# Notebook: a 74-residue minibinder against an HIT domain-containing protein

Target: HIT domain-containing protein, from leotiomyceta (possibly one domain of the full sequence)

Target sequence: MLKEIWHYLANLEWTERVQLICKFCHRGNFTNIVYEDDDVIAIDNVRLAGQHHWLIMPKRHVARDIESLNGGHAALLEEMDRVKDYLLEQNCPDLPRSAVHSGYHRGRRKLVGNIFYPDIVSIHHLHLHVIVRPRLAMRLFKYPPWLPLMWKSDTRVLREIRRQM

Starting binder, the first incumbent: SFEERIKKKIKKLLKKYEEFMKEAKENGEDDKEEAIFKFMKKLDKEKGDSPNKENRIAYIIVRILVMKEYFKDN

This is the structural model for those sequences.
Amino acid sequence: MLKEIWHYLANLEWTERVQLICKFCHRGNFTNIVYEDDDVIAIDNVRLAGQHHWLIMPKRHVARDIESLNGGHAALLEEMDRVKDYLLEQNCPDLPRSAVHSGYHRGRRKLVGNIFYPDIVSIHHLHLHVIVRPRLAMRLFKYPPWLPLMWKSDTRVLREIRRQM
Amino acid sequence: SFEERIKKKIKKLLKKYEEFMKEAKENGEDDKEEAIFKFMKKLDKEKGDSPNKENRIAYIIVRILVMKEYFKDN
């Protein structure tokens, strides 16, 4: 059993560690940039879950994950959505929308009483996954639409954030 | 306590996971993702037979922990 699992079991709590150095805040750490503007950057993921796998993120460290977003982030999420559409149009112009799986891993939150969900977000800098033609096992196991405990689609996140405006 | 009962159930399920994965490896299962999927399918059947809320909570947590361990990106 891995050390992280034993640490979780000690308190049934994912204690958030402060990441003193954020790898995604410094564009110099990227070797695989596929898009960049003043506010948003996109990279190829090092471990592909499909034909393409992009990570789209704000250049600034605005949030660790989707659990802390609010209505003030709507414009940012809309820009990230425009970057997604741009990348799809440039790289996959004839692709049906059903071939794209996009969204976010969910972060630390309470399950019941003092028990928290385990946190699966490894880099605490908001980033959108865009996966083109995902492998079936990855779609069903890692990014399951029926397991909202770990994943939320970007369409749903944007809808929820707009309602908070 | 409630939390101690949940911890015990989680530990029991994780031990079953480790035993299942060890047996799969010993039986020549080369596809780790397929082995994990088979374990989760087996666990889903056990959850379906349990009216106990505490068993369902432990089940949810174990699914997340197994996925996190297997798909850790480092």

Every structure and outcome below is a model's prediction; none is a laboratory measurement.

## 1. I60A

Trial 1 makes one swap, I60A, in the binder's third helix. Predicted binding is reduced, so the starting design remains the incumbent. Ile60 lies against the target's Tyr117 and Leu149. With Ala60 the model does not settle on a trustworthy placement of the binder, so no new contacts can be read. A likely reason is that alanine offers these two residues much less nonpolar surface.

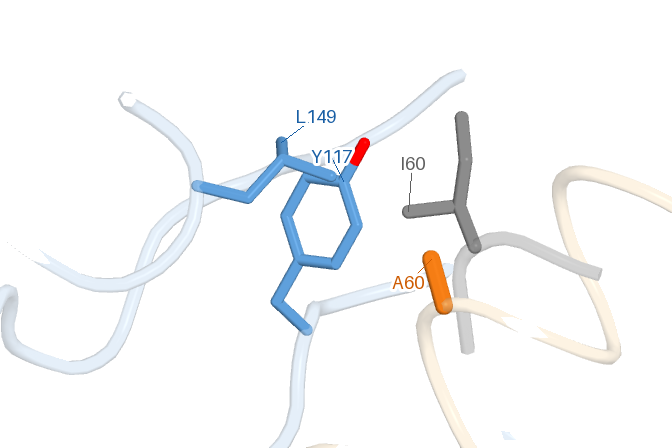
Close-up of I60A, with the old side chain in gray, the new one in orange and the target's Tyr117 and Leu149 in blue. Dashes in these pictures mark polar contacts in a single prediction; the text follows the consensus of the predictions, so the two can differ.

## 2. A35V/R63H

Trial 2 joins A35V in helix 2 with R63H in helix 3. Predicted binding is improved, and both swaps are carried into the new incumbent. Residue 35 has no lasting contact with the target before or after. Arg63 rests on the target's Trp146 alone; His63 touches Phe141, Trp146, Leu147 and Met150, and its side chain hydrogen-bonds to the backbone of Phe141. The wider contact probably helps, although the pair is never separated and A35V may contribute too. Nearby, the backbones of the binder's Tyr70 and Phe71 gain hydrogen bonds to the target's Arg47 and Lys142.

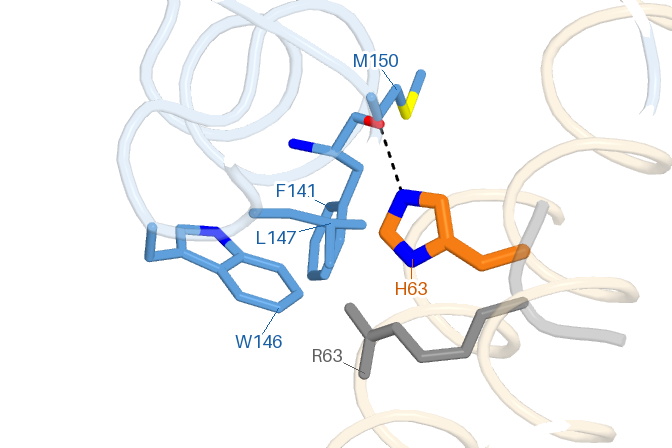
Close-up of R63H, with the target's Phe141, Trp146, Leu147 and Met150.

## 3. D44W

Trial 3 swaps a small acidic residue near the end of helix 2 for a large aromatic one, D44W. It is predicted to weaken binding, and the incumbent stays. Asp44 only grazes the target's Phe141 and Trp146, while Trp44 grazes Trp146 alone. The added bulk finds no new partner, and the binder's Leu65 loses its contact with the target's Trp14. These small shifts do not fully explain the result.

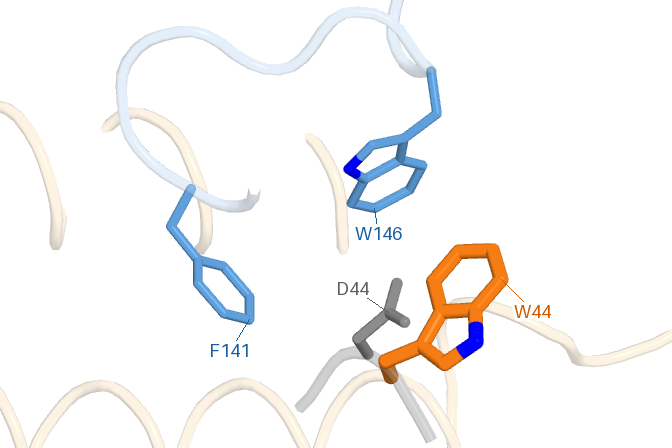
Close-up of D44W, with the target's Phe141 and Trp146.

## 4. F37Y/Y70R

Trial 4 combines F37Y in helix 2 with Y70R at the end of helix 3. Predicted binding is greatly reduced, and neither swap is kept. Phe37 sits against the target's Ala137, Met138 and Phe141; Tyr37 keeps only Phe141. At position 70, the hydrogen bond from the binder's backbone to the target's Arg47 disappears, and Arg70 makes no lasting contact of its own. Both sites lose something, so this trial alone cannot say which swap matters more.

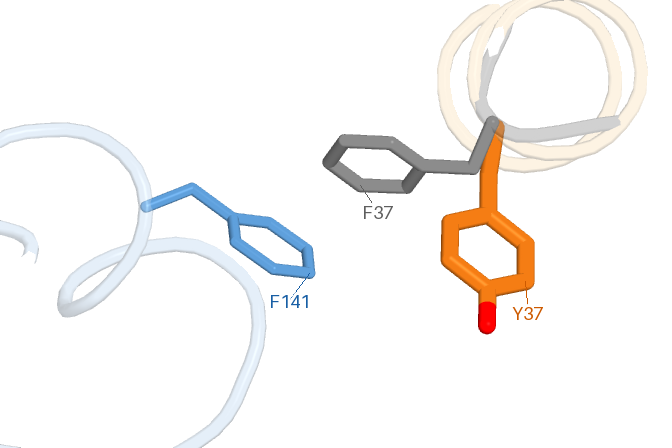
Close-up of F37Y, with the old binder laid onto the new pose and the target's Phe141 shown.

## 5. I64M

Trial 5 swaps one nonpolar side chain for another in helix 3, I64M. This is predicted to strengthen binding, and Met64 joins the incumbent. Ile64 meets the target's Pro118, Ile120 and Met150. Met64 keeps all three and adds Tyr117 and Leu149, perhaps because its longer side chain reaches further across this nonpolar patch. The neighboring Ile60 also gains contact with Leu149. Two contacts are lost elsewhere, Glu3 with Leu12 and Leu65 with Trp14, but the prediction still favors the swap.

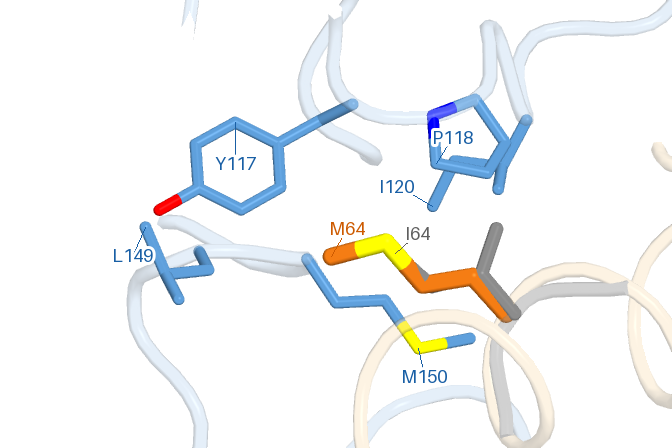
Close-up of I64M, with the target's Tyr117, Pro118, Ile120, Leu149 and Met150.

## 6. F37Y

Trial 6 tests F37Y by itself. Predicted binding again falls far below the incumbent's, so Phe37 stays. The aromatic ring is retained, yet contact with the target's Ala137, Met138 and Phe141 gives way to contact with Leu140 only. The added hydroxyl is polar, which may suit this largely nonpolar surface poorly. Helix 1 also loses contacts: Lys11 and Leu14 with Trp6, and Glu18 with Leu2. F37Y is therefore enough to cause a large predicted loss without Y70R.

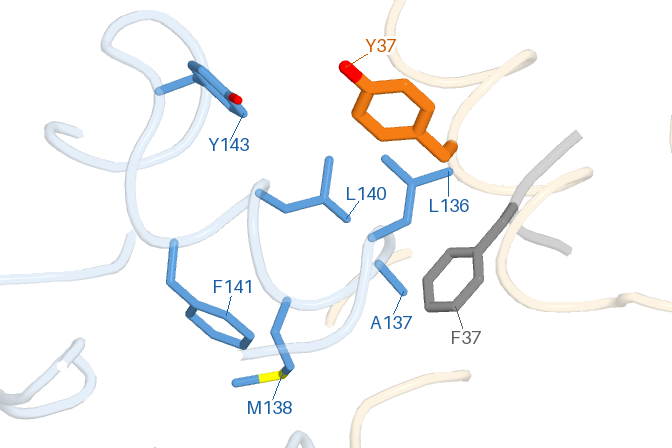
Close-up of F37Y, with the target's Leu136, Ala137, Met138, Leu140, Phe141 and Tyr143.

## 7. I57V

Trial 7 trims a nonpolar side chain slightly, I57V, early in helix 3. Predicted binding is essentially unchanged, and the incumbent keeps Ile57. Both Ile57 and Val57 make only marginal contact with the target's Leu111, so the site itself has little to lose. Some helix 1 contacts come and go, including a new hydrogen bond from Lys7 to the backbone of the target's Ala10, with no clear net effect.

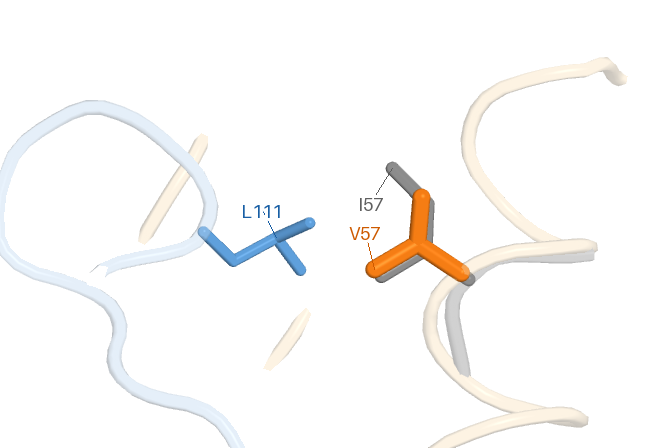
Close-up of I57V, with the target's Leu111.

## 8. H63L

Trial 8 returns to position 63 with H63L. Predicted binding is greatly reduced, and His63 stays. In the incumbent, His63 touches the target's Phe141, Trp146 and Leu147 and hydrogen-bonds to the backbone of Phe141. Leu63 has no lasting target contact. Leucine is nonpolar and cannot replace the side-chain hydrogen bond, a probable part of the loss. The damage spreads: the binder's Glu33 loses its salt bridge with Arg135, Phe37 its contact with Met138, and Lys41 its contact with Phe141.

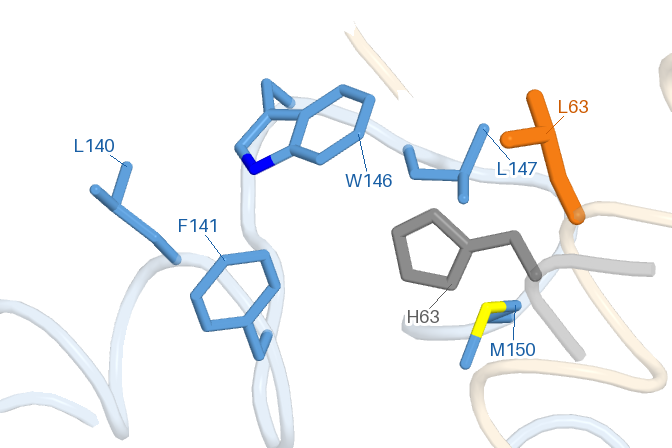
Close-up of H63L, with the target's Leu140, Phe141, Trp146, Leu147 and Met150.

## 9. F37K

Trial 9 puts a positive charge at position 37 with F37K. It is predicted to weaken binding, and the incumbent is unaltered. Lys37 still lies along the target's Phe141 but gives up Ala137 and Met138. A charged side chain is probably a poor substitute for a nonpolar ring here. New contacts arise elsewhere, including a salt bridge between the binder's Lys68 and the target's Glu4, but they do not rescue the prediction.

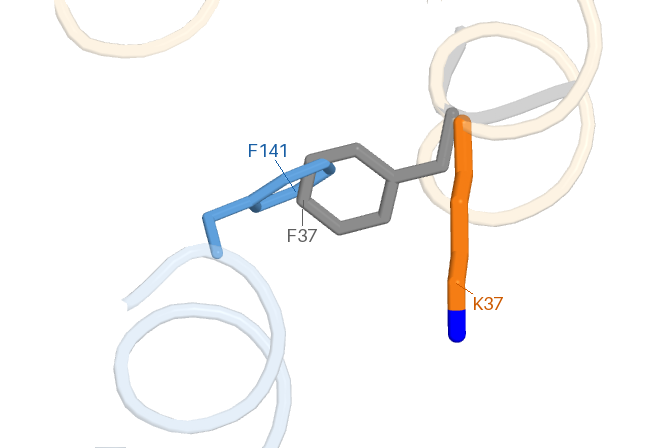
Close-up of F37K, with the old binder laid onto the new pose and the target's Phe141 shown.

## 10. F37H

Trial 10 tries a smaller, more polar ring at the same position, F37H. Predicted binding is far weaker than the incumbent's, and Phe37 is retained. His37 loses all three of phenylalanine's partners and makes only slight contact with the target's Tyr143. As with tyrosine, an aromatic ring alone does not suffice; polarity is the likely problem. Leu14 and Glu18 in helix 1 also lose their contacts with the target's Trp6.

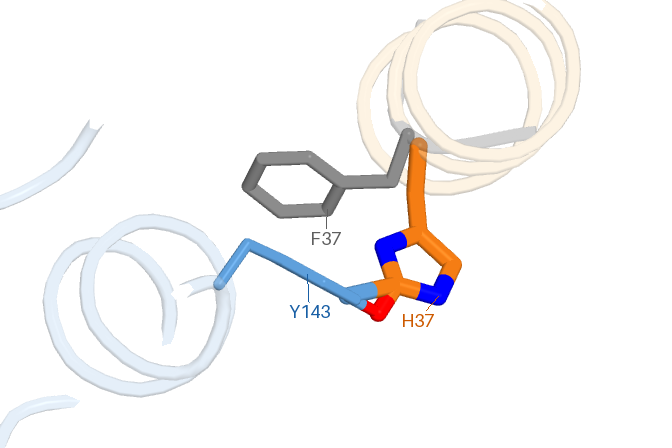
Close-up of F37H, with the old binder laid onto the new pose and the target's Tyr143 shown.

## 11. E33D

Trial 11 keeps the negative charge in helix 2 but shortens its side chain, E33D. Predicted binding is reduced, and Glu33 stays. Glu33 forms a salt bridge with the target's Arg135, whereas Asp33 forms one with Arg47 instead. Charge alone does not preserve the original pairing, and the shorter reach may be why. Contacts in helix 1 are also rearranged, with some gained and others lost.

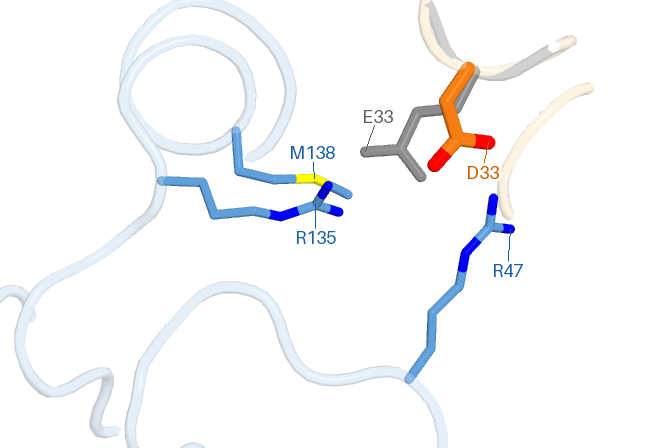
Close-up of E33D, with the target's Arg47, Arg135 and Met138.

## 12. Y17F/E33Y

Trial 12 pairs Y17F in helix 1 with E33Y in helix 2. The pair is predicted to weaken binding, and neither swap is carried forward. Tyr17 touches the target's Leu2, a contact Phe17 does not keep. Glu33's salt bridge with Arg135 is replaced by a hydrogen bond from Tyr33 to Arg47. Losing the negative charge near these arginines may hurt, but the two swaps' shares cannot be separated.

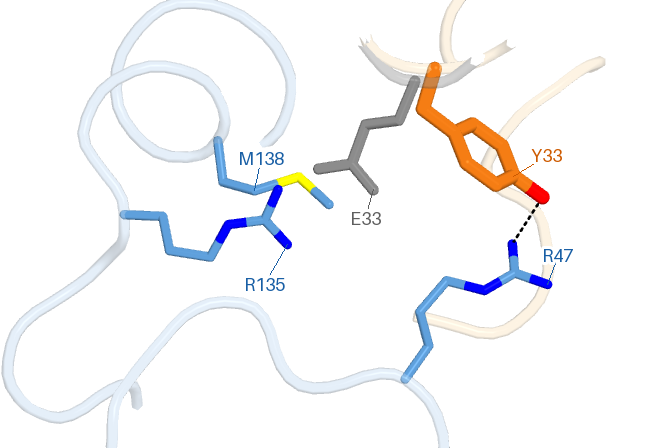
Close-up of E33Y, with the target's Arg47, Arg135 and Met138.

## 13. F71W

Trial 13 enlarges an aromatic side chain in the loop after helix 3, F71W. Predicted binding drops by a large margin, and Phe71 stays. Trp71 keeps the target's Met138 and Lys142 and adds Arg47, so its own side chain loses no partner. What vanishes are the backbone hydrogen bonds from residue 71 to Lys142 and from Tyr70 to Arg47. The extra bulk may disturb this stretch of backbone.

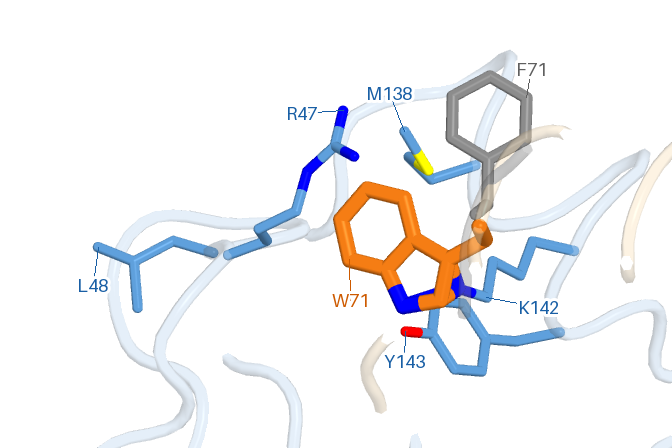
Close-up of F71W, with the target's Arg47, Leu48, Met138, Lys142 and Tyr143.

## 14. K41Y

Trial 14 replaces a charged side chain in helix 2 with an aromatic one, K41Y. Predicted binding is improved, and Tyr41 enters the incumbent. Lys41 lies against the target's Phe141; Tyr41 keeps that contact and adds Leu140. An aromatic ring probably suits these nonpolar neighbors better than a charged chain. Lys7 also regains its hydrogen bond to the backbone of Ala10, while Leu14, Tyr17 and Glu18 each lose a contact.

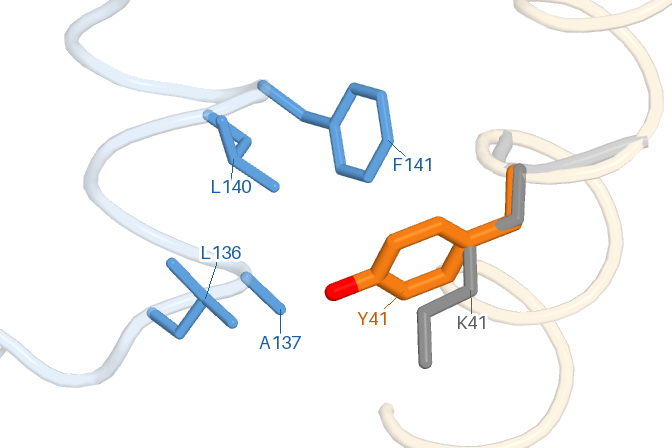
Close-up of K41Y, with the target's Leu136, Ala137, Leu140 and Phe141.

## 15. F37M/K47R

Trial 15 joins F37M with K47R, both in helix 2. Predicted binding is about level with the incumbent's, which stays as it is. Met37 keeps all of Phe37's partners: Ala137, Met138 and Phe141. Arg47 of the binder gains firmer contact with the target's Trp146, but Lys7 loses its contacts with Ala10, and Asn74 its hydrogen bond to Asn45. No net benefit appears.

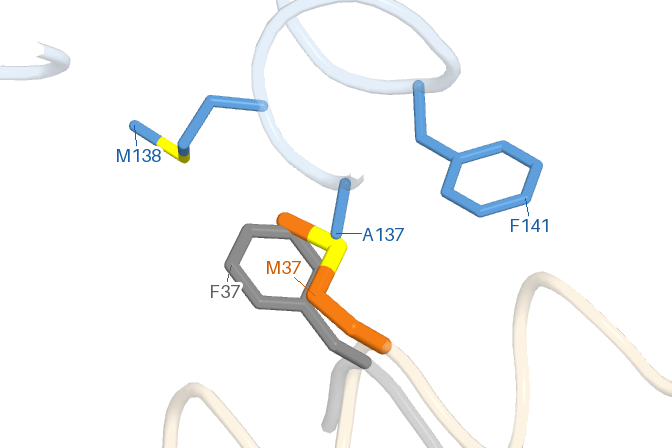
Close-up of F37M, with the target's Ala137, Met138 and Phe141.

## 16. I10A/D44S

Trial 16 shortens two side chains, I10A in helix 1 and D44S in helix 2. Predicted binding is greatly reduced, and both swaps are dropped. Ile10 rests on the target's Leu9, which Ala10 hardly reaches; Asp44 touches Phe141, and Ser44 does not. Lost nonpolar surface at position 10 is a plausible cause, but the swaps come together and the blame cannot be divided.

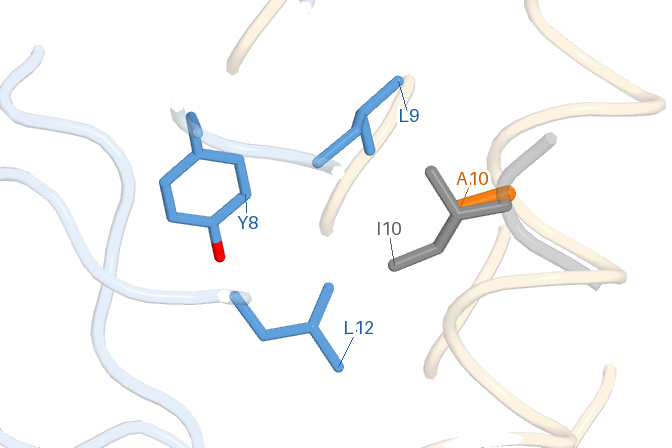
Close-up of I10A, with the target's Tyr8, Leu9 and Leu12.

## 17. F37M

Trial 17 tests F37M without K47R. Predicted binding is again unchanged, and the incumbent keeps Phe37. Met37 holds the same three target residues, although Lys7 once more loses its contacts with Ala10. Methionine is nonpolar and sizable, which may be why it is tolerated where tyrosine, histidine and lysine are not.

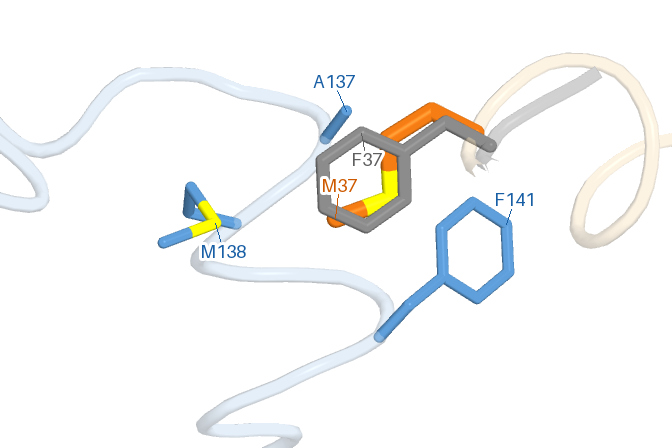
Close-up of F37M, with the target's Ala137, Met138 and Phe141.

## The final design

The overall best is the incumbent set in Trial 14. It carries A35V, R63H, I64M and K41Y, and its predicted binding is far stronger than the starting design's.

Final sequence: SFEERIKKKIKKLLKKYEEFMKEAKENGEDDKEEVIFKFMYKLDKEKGDSPNKENRIAYIIVHMLVMKEYFKDN

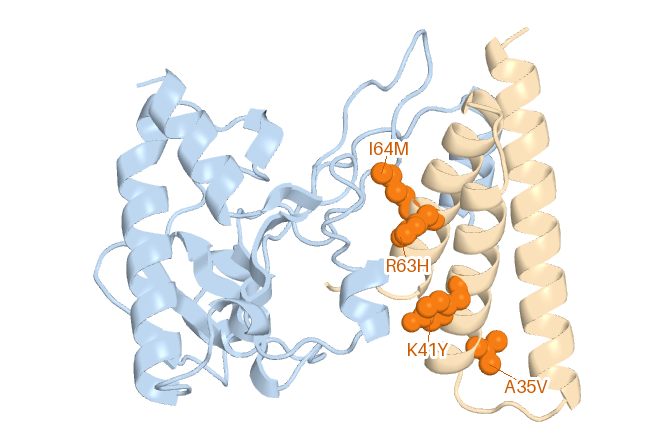
The whole final complex, with the target in pale blue, the binder in pale orange and the side chains that differ from the start as orange spheres.

## What this target wants from a binder

The predictions favor a nonpolar face on helix 3. Position 64 does best with a long nonpolar side chain such as methionine, meeting Tyr117, Pro118, Leu149 and Met150. Position 60 needs more than alanine beside Leu147 and Leu149. Position 57, at the margin, accepts isoleucine or valine.

Helix 2 should present sizable nonpolar surface at position 37, where phenylalanine and methionine score alike and tyrosine, histidine and lysine all do worse. Tyrosine suits position 41, beside Leu140 and Phe141. At position 33, glutamate facing Arg135 is favored over aspartate; tyrosine was tried only alongside Y17F.

Histidine is the favored choice at position 63, combining contact with hydrogen bonding. Its loss to leucine is costly, though its gain over arginine came together with A35V. Phenylalanine at position 71 is preferred to tryptophan, perhaps because it leaves the nearby backbone hydrogen bonds intact.

The predictions advise against polar or charged groups at position 37, tryptophan at positions 44 and 71, and alanine at position 60. Trimming Ile10 also looks risky, but that evidence is shared with D44S.